Reshaping a nanobody against a Bdellovibrio iron-sulfur protein

The starting design is a 118-residue nanobody set against a helix and neighbouring loops of a Bdellovibrio protein containing a 2Fe-2S cluster binding domain. All structures and binding effects here are computed, and none comes from an experiment.

Target sequence: MKVCYILNGQKTEVQAEEGHTLLDTALIAKIPAPYSCMEGSCGSCEAVIEEGRTSEDQENTQIVRTCQALPKSEFVVVNYDKGLQKKICI

Starting nanobody: QVQLQESGGGLVQAGGSLRLSCAASGYTSSILQHGWYRQAPGKEREFVAAIYSNGYAVYADSVKGRFTISRDNAKNTVYLQMNSLKPEDTAVYYCAARDSGRVSFQYWGQGTQVTVSS

Predicted structure:
């Protein structure tokens, strides 16, 4: 499984290991993904899933907590620049 | 079945240093991540630092530049070096761990008290 991360306008593709969340995969690859509580309670790790499927997919939203979500398709696009806790400064 | 034992807590003056240890025993081969959390009286538990099995470390903003998490694989032990301690660092510090495939920390130590006096 591959995950494409969008963070600060940069795209990085990473091979995901089985059993690693989207946040784990990013951090192990040294992508500075956002976090705070590391347990899913605060929303700081939220991102938009632009392509693919995760274990935390919900109808009516593309937003997932990447600290709680496993990749469930061959390719997943995770956009941290569109997460609820993340804003692009103007 | 992983057991975690913290040590190294105590009383220290502001500006001082302490090193916490977390010894892991049991079936530790599948642990993906060790972490440290802390809880002050009347407050919610908060994240302090974590280290992945590959050595990559992450920190809460409130401790960046002052605390360093590290591990000794030969001893199955994780350390938290705490420098430039402040009274607001006073808390019970908990070691935690989780296996690969788990999304929440599943193993917790008993906690060690850190008290920073003015």
């Amino acid at each position: 499984m591959k995950v494409c991360y969008i963070l600060n306008g940069q795209k990085t593709e990473v091979q995901a290991e089985e059993g690693h969340t989207l946040l784990d995969t990013a951090l192990i690859a040294k992508i500075p993904a956002p976090y705070s509580c590391m347990e899913g309670s605060c929303g700081s790790c939220e991102a938009v899933i632009e392509e693919g499927r995760t274990s935390e997919d919900q109808e009516n939203t593309q937003i997932v907590r990447t600290c709680q979500a496993l990749p469930k398709s061959e390719f997943v696009v995770v956009n941290y620049d569109k997460g609820l806790q993340k804003k692009i400064c103007i | 079945q992983v057991q975690l034992q913290e040590s190294g807590g105590g009383l220290v003056q502001a500006g001082g240093s302490l090193r916490l240890s977390c010894a892991a025993s049991g079936y530790t081969s599948s642990i993906l991540q060790h972490g440290w959390y802390r809880q002050a009286p009347g407050k919610e538990r908060e994240f302090v630092a974590a280290i992945y099995s590959n050595g990559y470390a992450v920190y809460a903003d409130s401790v960046k530049g002052r605390f360093t998490i590290s591990r000794d694989n030969a001893k199955n032990t994780v350390y938290l070096q705490m420098n430039s301690l402040k009274p607001e660092d006073t808390a019970v510090y908990y070691c935690a761990a989780r296996d690969s495939g788990r999304v929440s920390f599943q193993y917790w130590g008993q906690g060690t008290q850190v008290t920073v006096s003015s």

Nanobody residues are numbered sequentially, not by an antibody scheme, and mutations always refer to the nanobody. At the target's helix, the binder's Arg98 forms a salt bridge with Asp24, while Tyr52 hydrogen-bonds to Asp24 and rests against Leu27 and Ile28. Framework residues Tyr37, Arg45 and Phe47 meet the target loop from Tyr35 to Glu39, and the binder's CDR3 loop reaches Gly19, Thr21 and Gln68. Each step mutates the running best, initially this design.

Step 1. Problem: Is V103E with S104A, both in CDR3, harmful or helpful? Solution: Harmful, the prediction suggests. Val103 lies against the target's Thr21 and Gln68, with a backbone hydrogen bond to Gln68, which Ser104 only grazes. The variant cannot be placed reliably. A charge may be unwelcome in valine's close-fitting spot, though the two mutations are not separated.

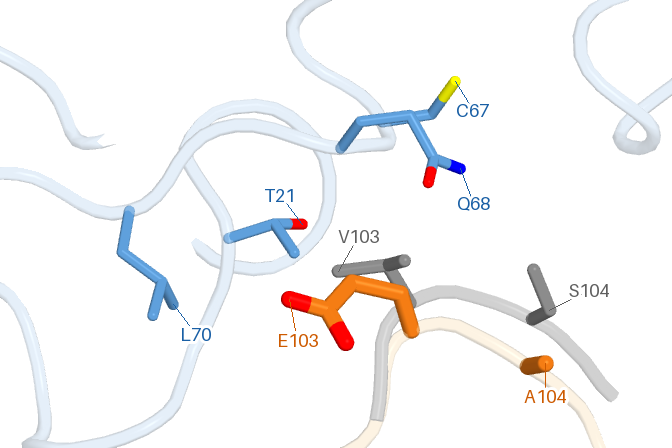
V103E and S104A near target Thr21, Cys67, Gln68 and Leu70, with old side chains gray, new ones orange and target residues blue. The close-ups each come from a single predicted structure, whose polar contacts are dashed; the text follows the consensus of the predictions, so the two can differ.

Step 2. Problem: How does Y56L with V103I compare with the running best in predicted affinity? Solution: It falls short. In CDR2, Tyr56 touches the target's Leu27 and Lys30, whereas leucine touches Leu27 and Ile28. Ile103 keeps valine's neighbours but loses the backbone hydrogen bond to Gln68. Its extra bulk may push the loop away, although Leu56 could share the blame.

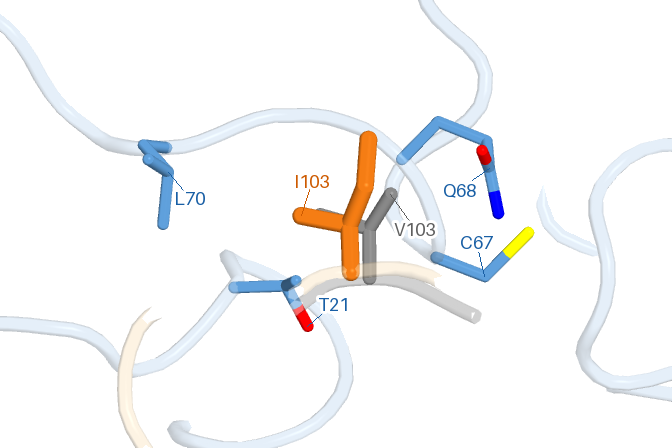
V103I near target Thr21, Cys67, Gln68 and Leu70.

Step 3. Problem: Is Y56F with R98Q predicted to strengthen or weaken binding? Solution: To weaken it greatly. No dependable pose emerges. Phe56 merely removes a hydroxyl from the ring beside the target's Leu27 and Lys30, but neutral Gln98 cannot form arginine's salt bridge with Asp24. That lost charge is the likelier cause.

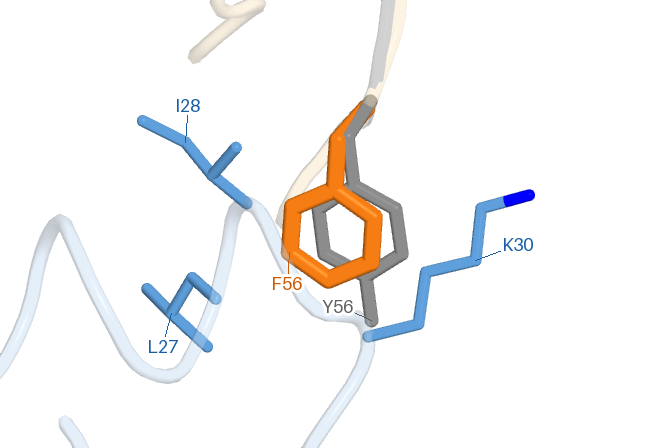
Y56F near target Leu27, Ile28 and Lys30, with the variant overlaid on the earlier pose.

Step 4. Problem: Will L32R with S100D let the binder engage the target more strongly? Solution: No, less strongly, by the prediction. Leu32 in CDR1 leans on the target's His20, and Ser100 in CDR3 skims Glu18, Gly19 and His20. Both mutations bring charge to this patch, and the variant's position is too uncertain to show which is responsible.

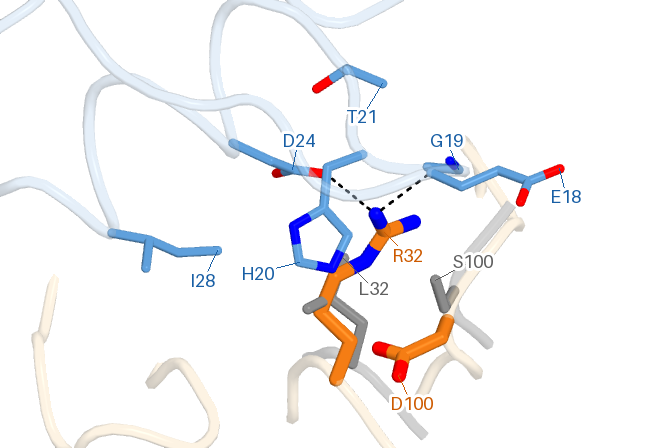
L32R and S100D near target Glu18, Gly19, His20, Thr21, Asp24 and Ile28.

Step 5. Problem: How does Y59F with S104L stack up against the running best on modelled binding? Solution: Roughly level. Residue 59 in CDR2 bonds to the target's Tyr35 through its backbone, so the bond survives removal of the hydroxyl. Leu104 reaches the target's Glu39, where serine only brushed Gln68, but the pair brings no clear gain and is not kept.

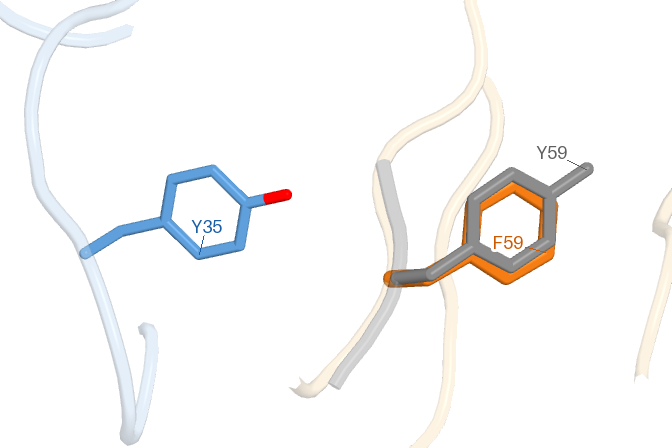
Y59F beside target Tyr35.

Step 6. Problem: Is L32A with R98G harmful or helpful? Solution: Very harmful, according to the prediction. These mutations strip away the side chains that meet the target's His20 and Asp24, and the complex has no trustworthy arrangement. As in step 3, losing the salt bridge is a plausible cause, though the smaller residue 32 and glycine's flexibility may contribute.

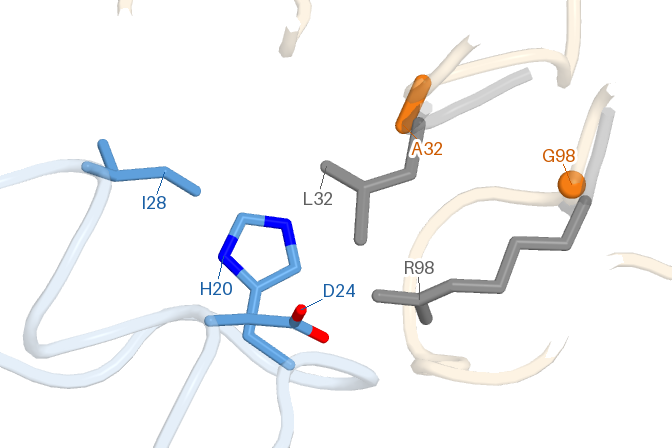
L32A and R98G near target His20, Asp24 and Ile28, with the variant overlaid on the earlier pose.

Step 7. Problem: How does Y56V with V103T compare with the running best in predicted affinity? Solution: It comes out ahead, and both mutations are kept. Val56 sits against the target's Ile28 instead of Leu27 and Lys30. Thr103 preserves the contacts with Thr21 and Gln68, including the backbone bond, and adds a side-chain hydrogen bond to Gln68. Threonine offers a hydroxyl at valine's size, which may suit this spot better than longer isoleucine or charged glutamate, but Val56 may deserve credit too.

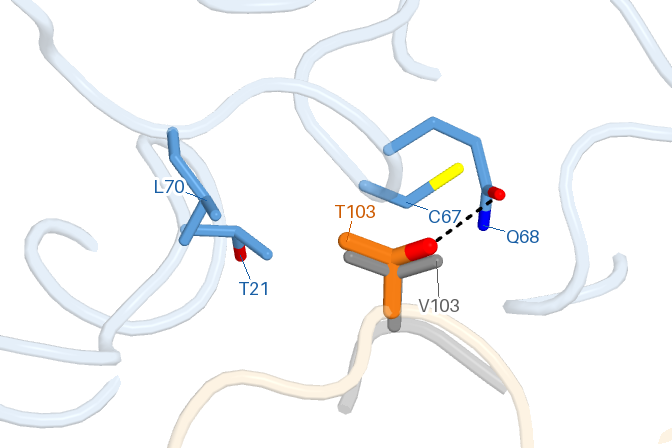
V103T near target Thr21, Cys67, Gln68 and Leu70.

Step 8. Problem: Is S100E with G101Y predicted to strengthen or weaken binding? Solution: To strengthen it, so both join the running best. Ser100, by now hydrogen-bonded to the target's Glu18 backbone, gives way to a glutamate lying against His20. Tyr101 retains glycine's backbone-to-backbone bond with Gly19 and lays its ring over Glu18 and Gly19. A target glycine leaves exposed backbone that a flat ring can cover, which may explain part of the pair's gain.

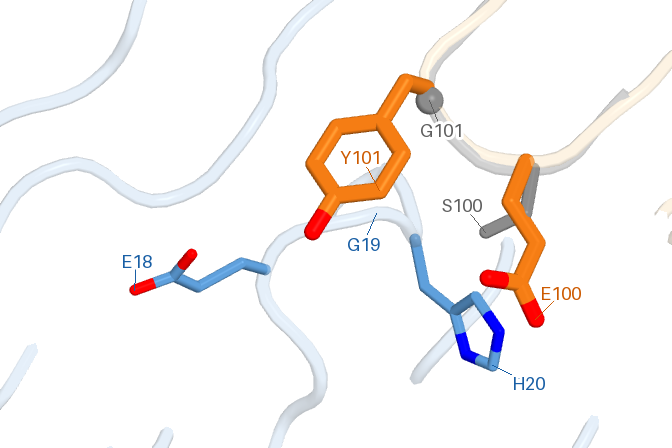
G101Y and S100E near target Glu18, Gly19 and His20.

Step 9. Problem: Will Y52V, in CDR2, let the binder engage the target more strongly? Solution: No, far less strongly in the model. Valine still touches the target's Asp24 but loses tyrosine's hydrogen bond to it and its reach to Leu27 and Ile28. Tyr101 also lets go of Glu18 and Gly19. New contacts from the binder's Leu32, Gln33 and Ser53 do not compensate. This lone mutation suggests that Tyr52 helps seat the whole interface.

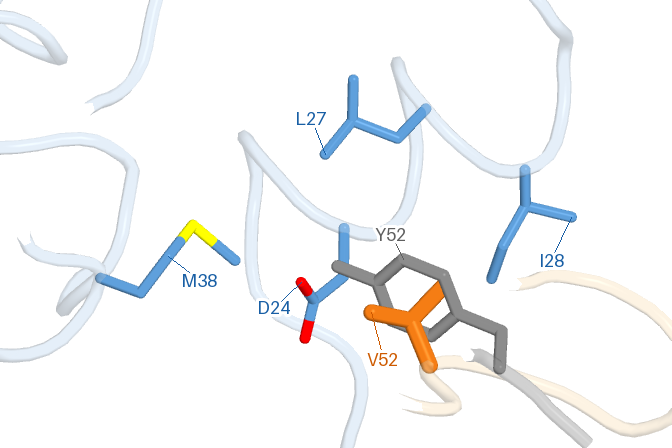
Y52V near target Asp24, Leu27, Ile28 and Met38.

Step 10. Problem: How does V56A with Y101Q stack up against the running best on predicted binding? Solution: Far behind it. Val56, which in this running best touches the target's Lys30, becomes an alanine touching Ile28. Gln101 keeps no lasting hold on Glu18 or Gly19. Despite some new contacts elsewhere, Tyr52 leaves the target's Leu27 and Thr103 loses its backbone bond to Gln68. Losing the ring may loosen CDR3, though alanine's share is unknown.

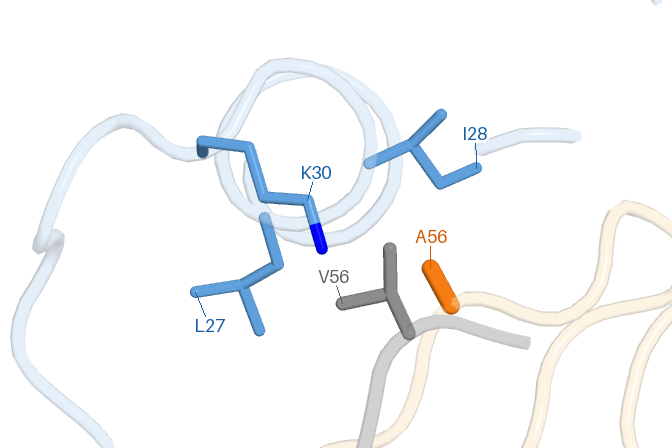
V56A near target Leu27, Ile28 and Lys30.

Step 11. Problem: Is R98F with Y101E harmful or helpful? Solution: Severely harmful, as computed. Phe98 cannot pair with the charge on the target's Asp24, and Glu101 replaces the ring over Glu18 and Gly19 with an acid that Glu18 could repel. The variant finds no convincing pose, and either mutation might account for that.

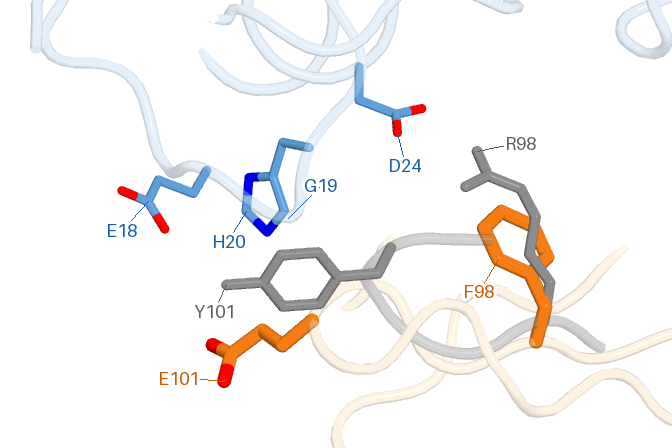
R98F and Y101E near target Glu18, Gly19, His20 and Asp24, with the variant overlaid on the earlier pose.

Step 12. Problem: How does Y101F compare with the running best in predicted affinity? Solution: It matches closely, and tyrosine stays. Phenylalanine covers the target's Glu18 and Gly19 in the same way and preserves the backbone bond to Gly19. The hydroxyl thus seems dispensable, and steps 10 and 11 fit the idea that the ring is what matters.

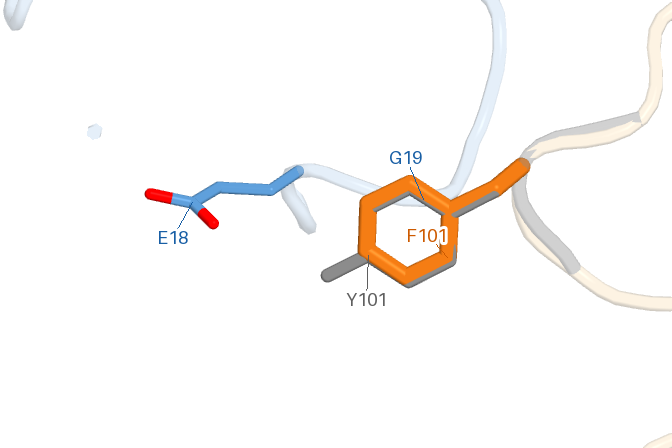
Y101F beside target Glu18 and Gly19.

Step 13. Problem: Is N54T, in CDR2, predicted to strengthen or weaken binding? Solution: To strengthen it, and it is carried forward. Asn54 hardly reaches the target's Ile28, whereas threonine settles against it. Its methyl-bearing branch probably suits this hydrophobic helix residue better than a polar amide does. With no accompanying mutation, the gain belongs to Thr54.

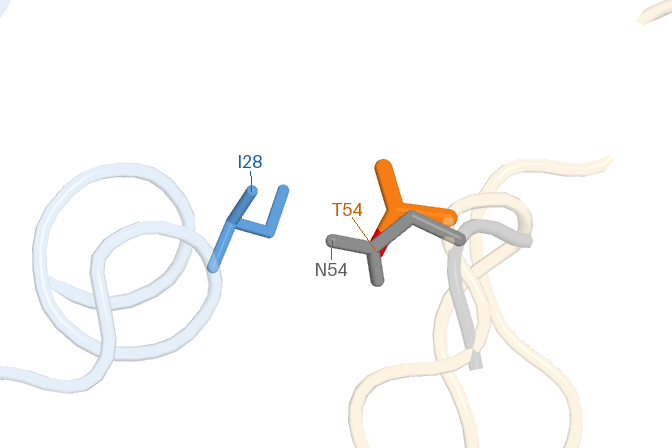
N54T beside target Ile28.

Step 14. Problem: Will D99P, in CDR3, let the binder engage the target more strongly? Solution: No, about as strongly in the model, so Asp99 stays. Neither residue makes sustained contact with the target. The binder's Leu32 gains contact with Asp24 and Glu100 returns to His20, but these shifts bring no evident benefit.

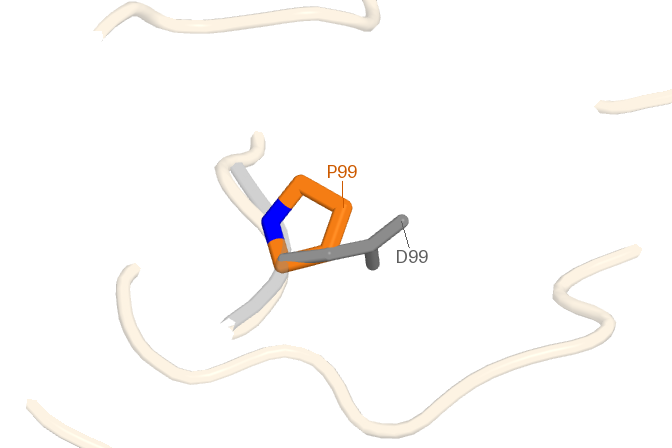
D99P, with no target residue near enough to draw.

Step 15. Problem: How does T28I with Q33L, both in CDR1, stack up against the running best on predicted binding? Solution: About even, and neither is kept. Binder residue 28 stays clear of the target, and residue 33 only grazes Met38 before and after. Leu32 picks up the target's Asp24 and Tyr37 its Glu39, but the added hydrophobic side chains themselves find little to cover.

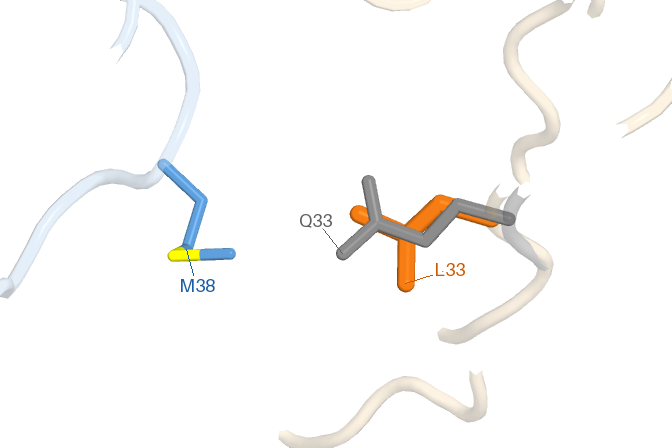
Q33L beside target Met38.

Step 16. Problem: Is Q33L with S53T harmful or helpful? Solution: Neither, the prediction suggests, so the running best stands. Leu33 again just skims the target's Met38, and CDR2 residue 53 has no regular partner as serine or threonine. The binder's Tyr37 gains contact with Glu39 while Thr103 loses Thr21, changes that may offset each other.

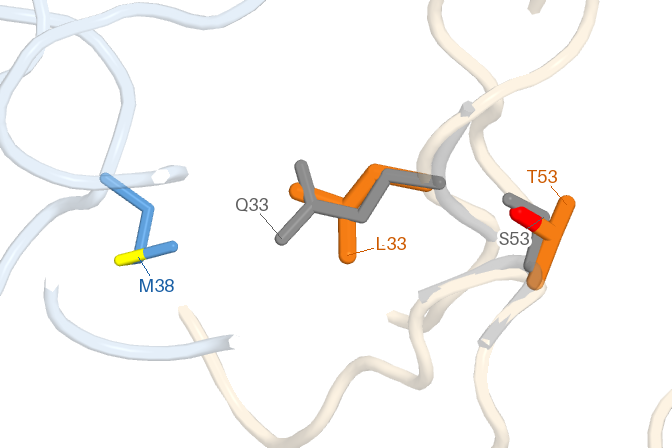
Q33L and S53T, with target Met38.

Step 17. Problem: How does H34T with S53T compare with the running best in predicted affinity? Solution: They are much the same, and neither mutation is adopted. Binder positions 34, in CDR1, and 53 make no persistent target contact with either side chain, which probably explains the indifference.

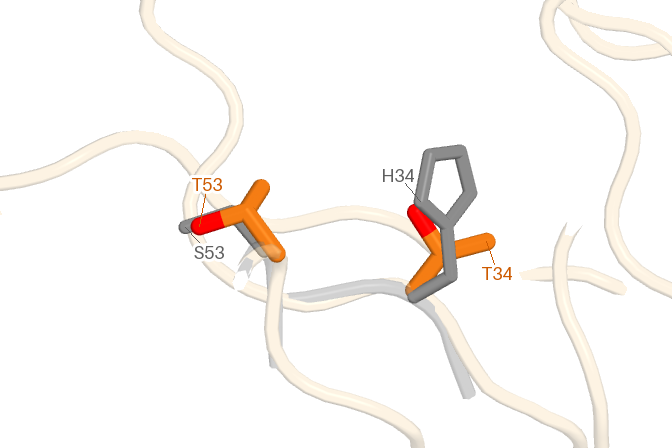
H34T and S53T, with no target residue near enough to draw.

The overall best is the design from step 13, carrying N54T, Y56V, S100E, G101Y and V103T. It is predicted to bind far better than the start, with moderate confidence in the modelled interface.

Final nanobody: QVQLQESGGGLVQAGGSLRLSCAASGYTSSILQHGWYRQAPGKEREFVAAIYSTGVAVYADSVKGRFTISRDNAKNTVYLQMNSLKPEDTAVYYCAARDEYRTSFQYWGQGTQVTVSS

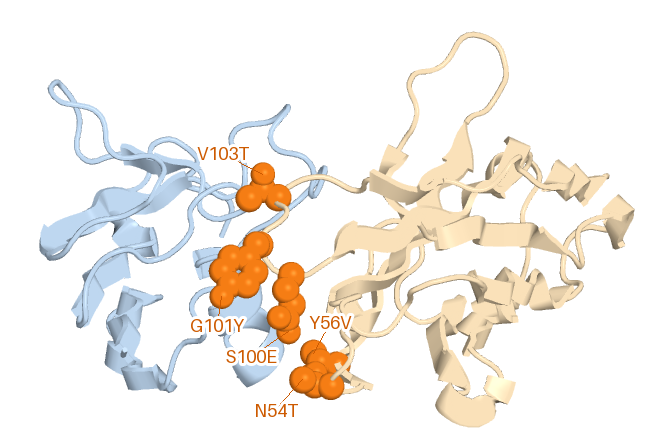
The final complex, with the target pale blue, the binder pale orange and side chains that differ from the start as orange spheres.

At the target's helix, the predictions favor Tyr52, whose hydroxyl and ring serve Asp24, Leu27 and Ile28, and a positive Arg98 opposite Asp24. Compact branched side chains, Thr54 and Val56, suit Ile28. On the loops, they favor an aromatic ring at binder position 101 over Glu18 and Gly19, and a small hydrogen-bonding threonine at 103 beside Thr21 and Gln68. Leu32 stays against His20, while Glu100 touches it only intermittently. The binder's Tyr37, Arg45, Phe47 and Val58, with the backbone of residue 59, hold the target's Tyr35 to Glu39 loop, although those four side chains are never varied.

The clearest thing to avoid is shrinking Tyr52. The predictions also disfavor replacing Arg98 or Leu32, swapping the ring at 101 for a polar chain, and putting a longer or charged residue at 103, though this evidence comes from paired mutations. The substitutions tried at binder positions 28, 33, 34, 53 and 99, on or beyond the edge of the interface, make little predicted difference.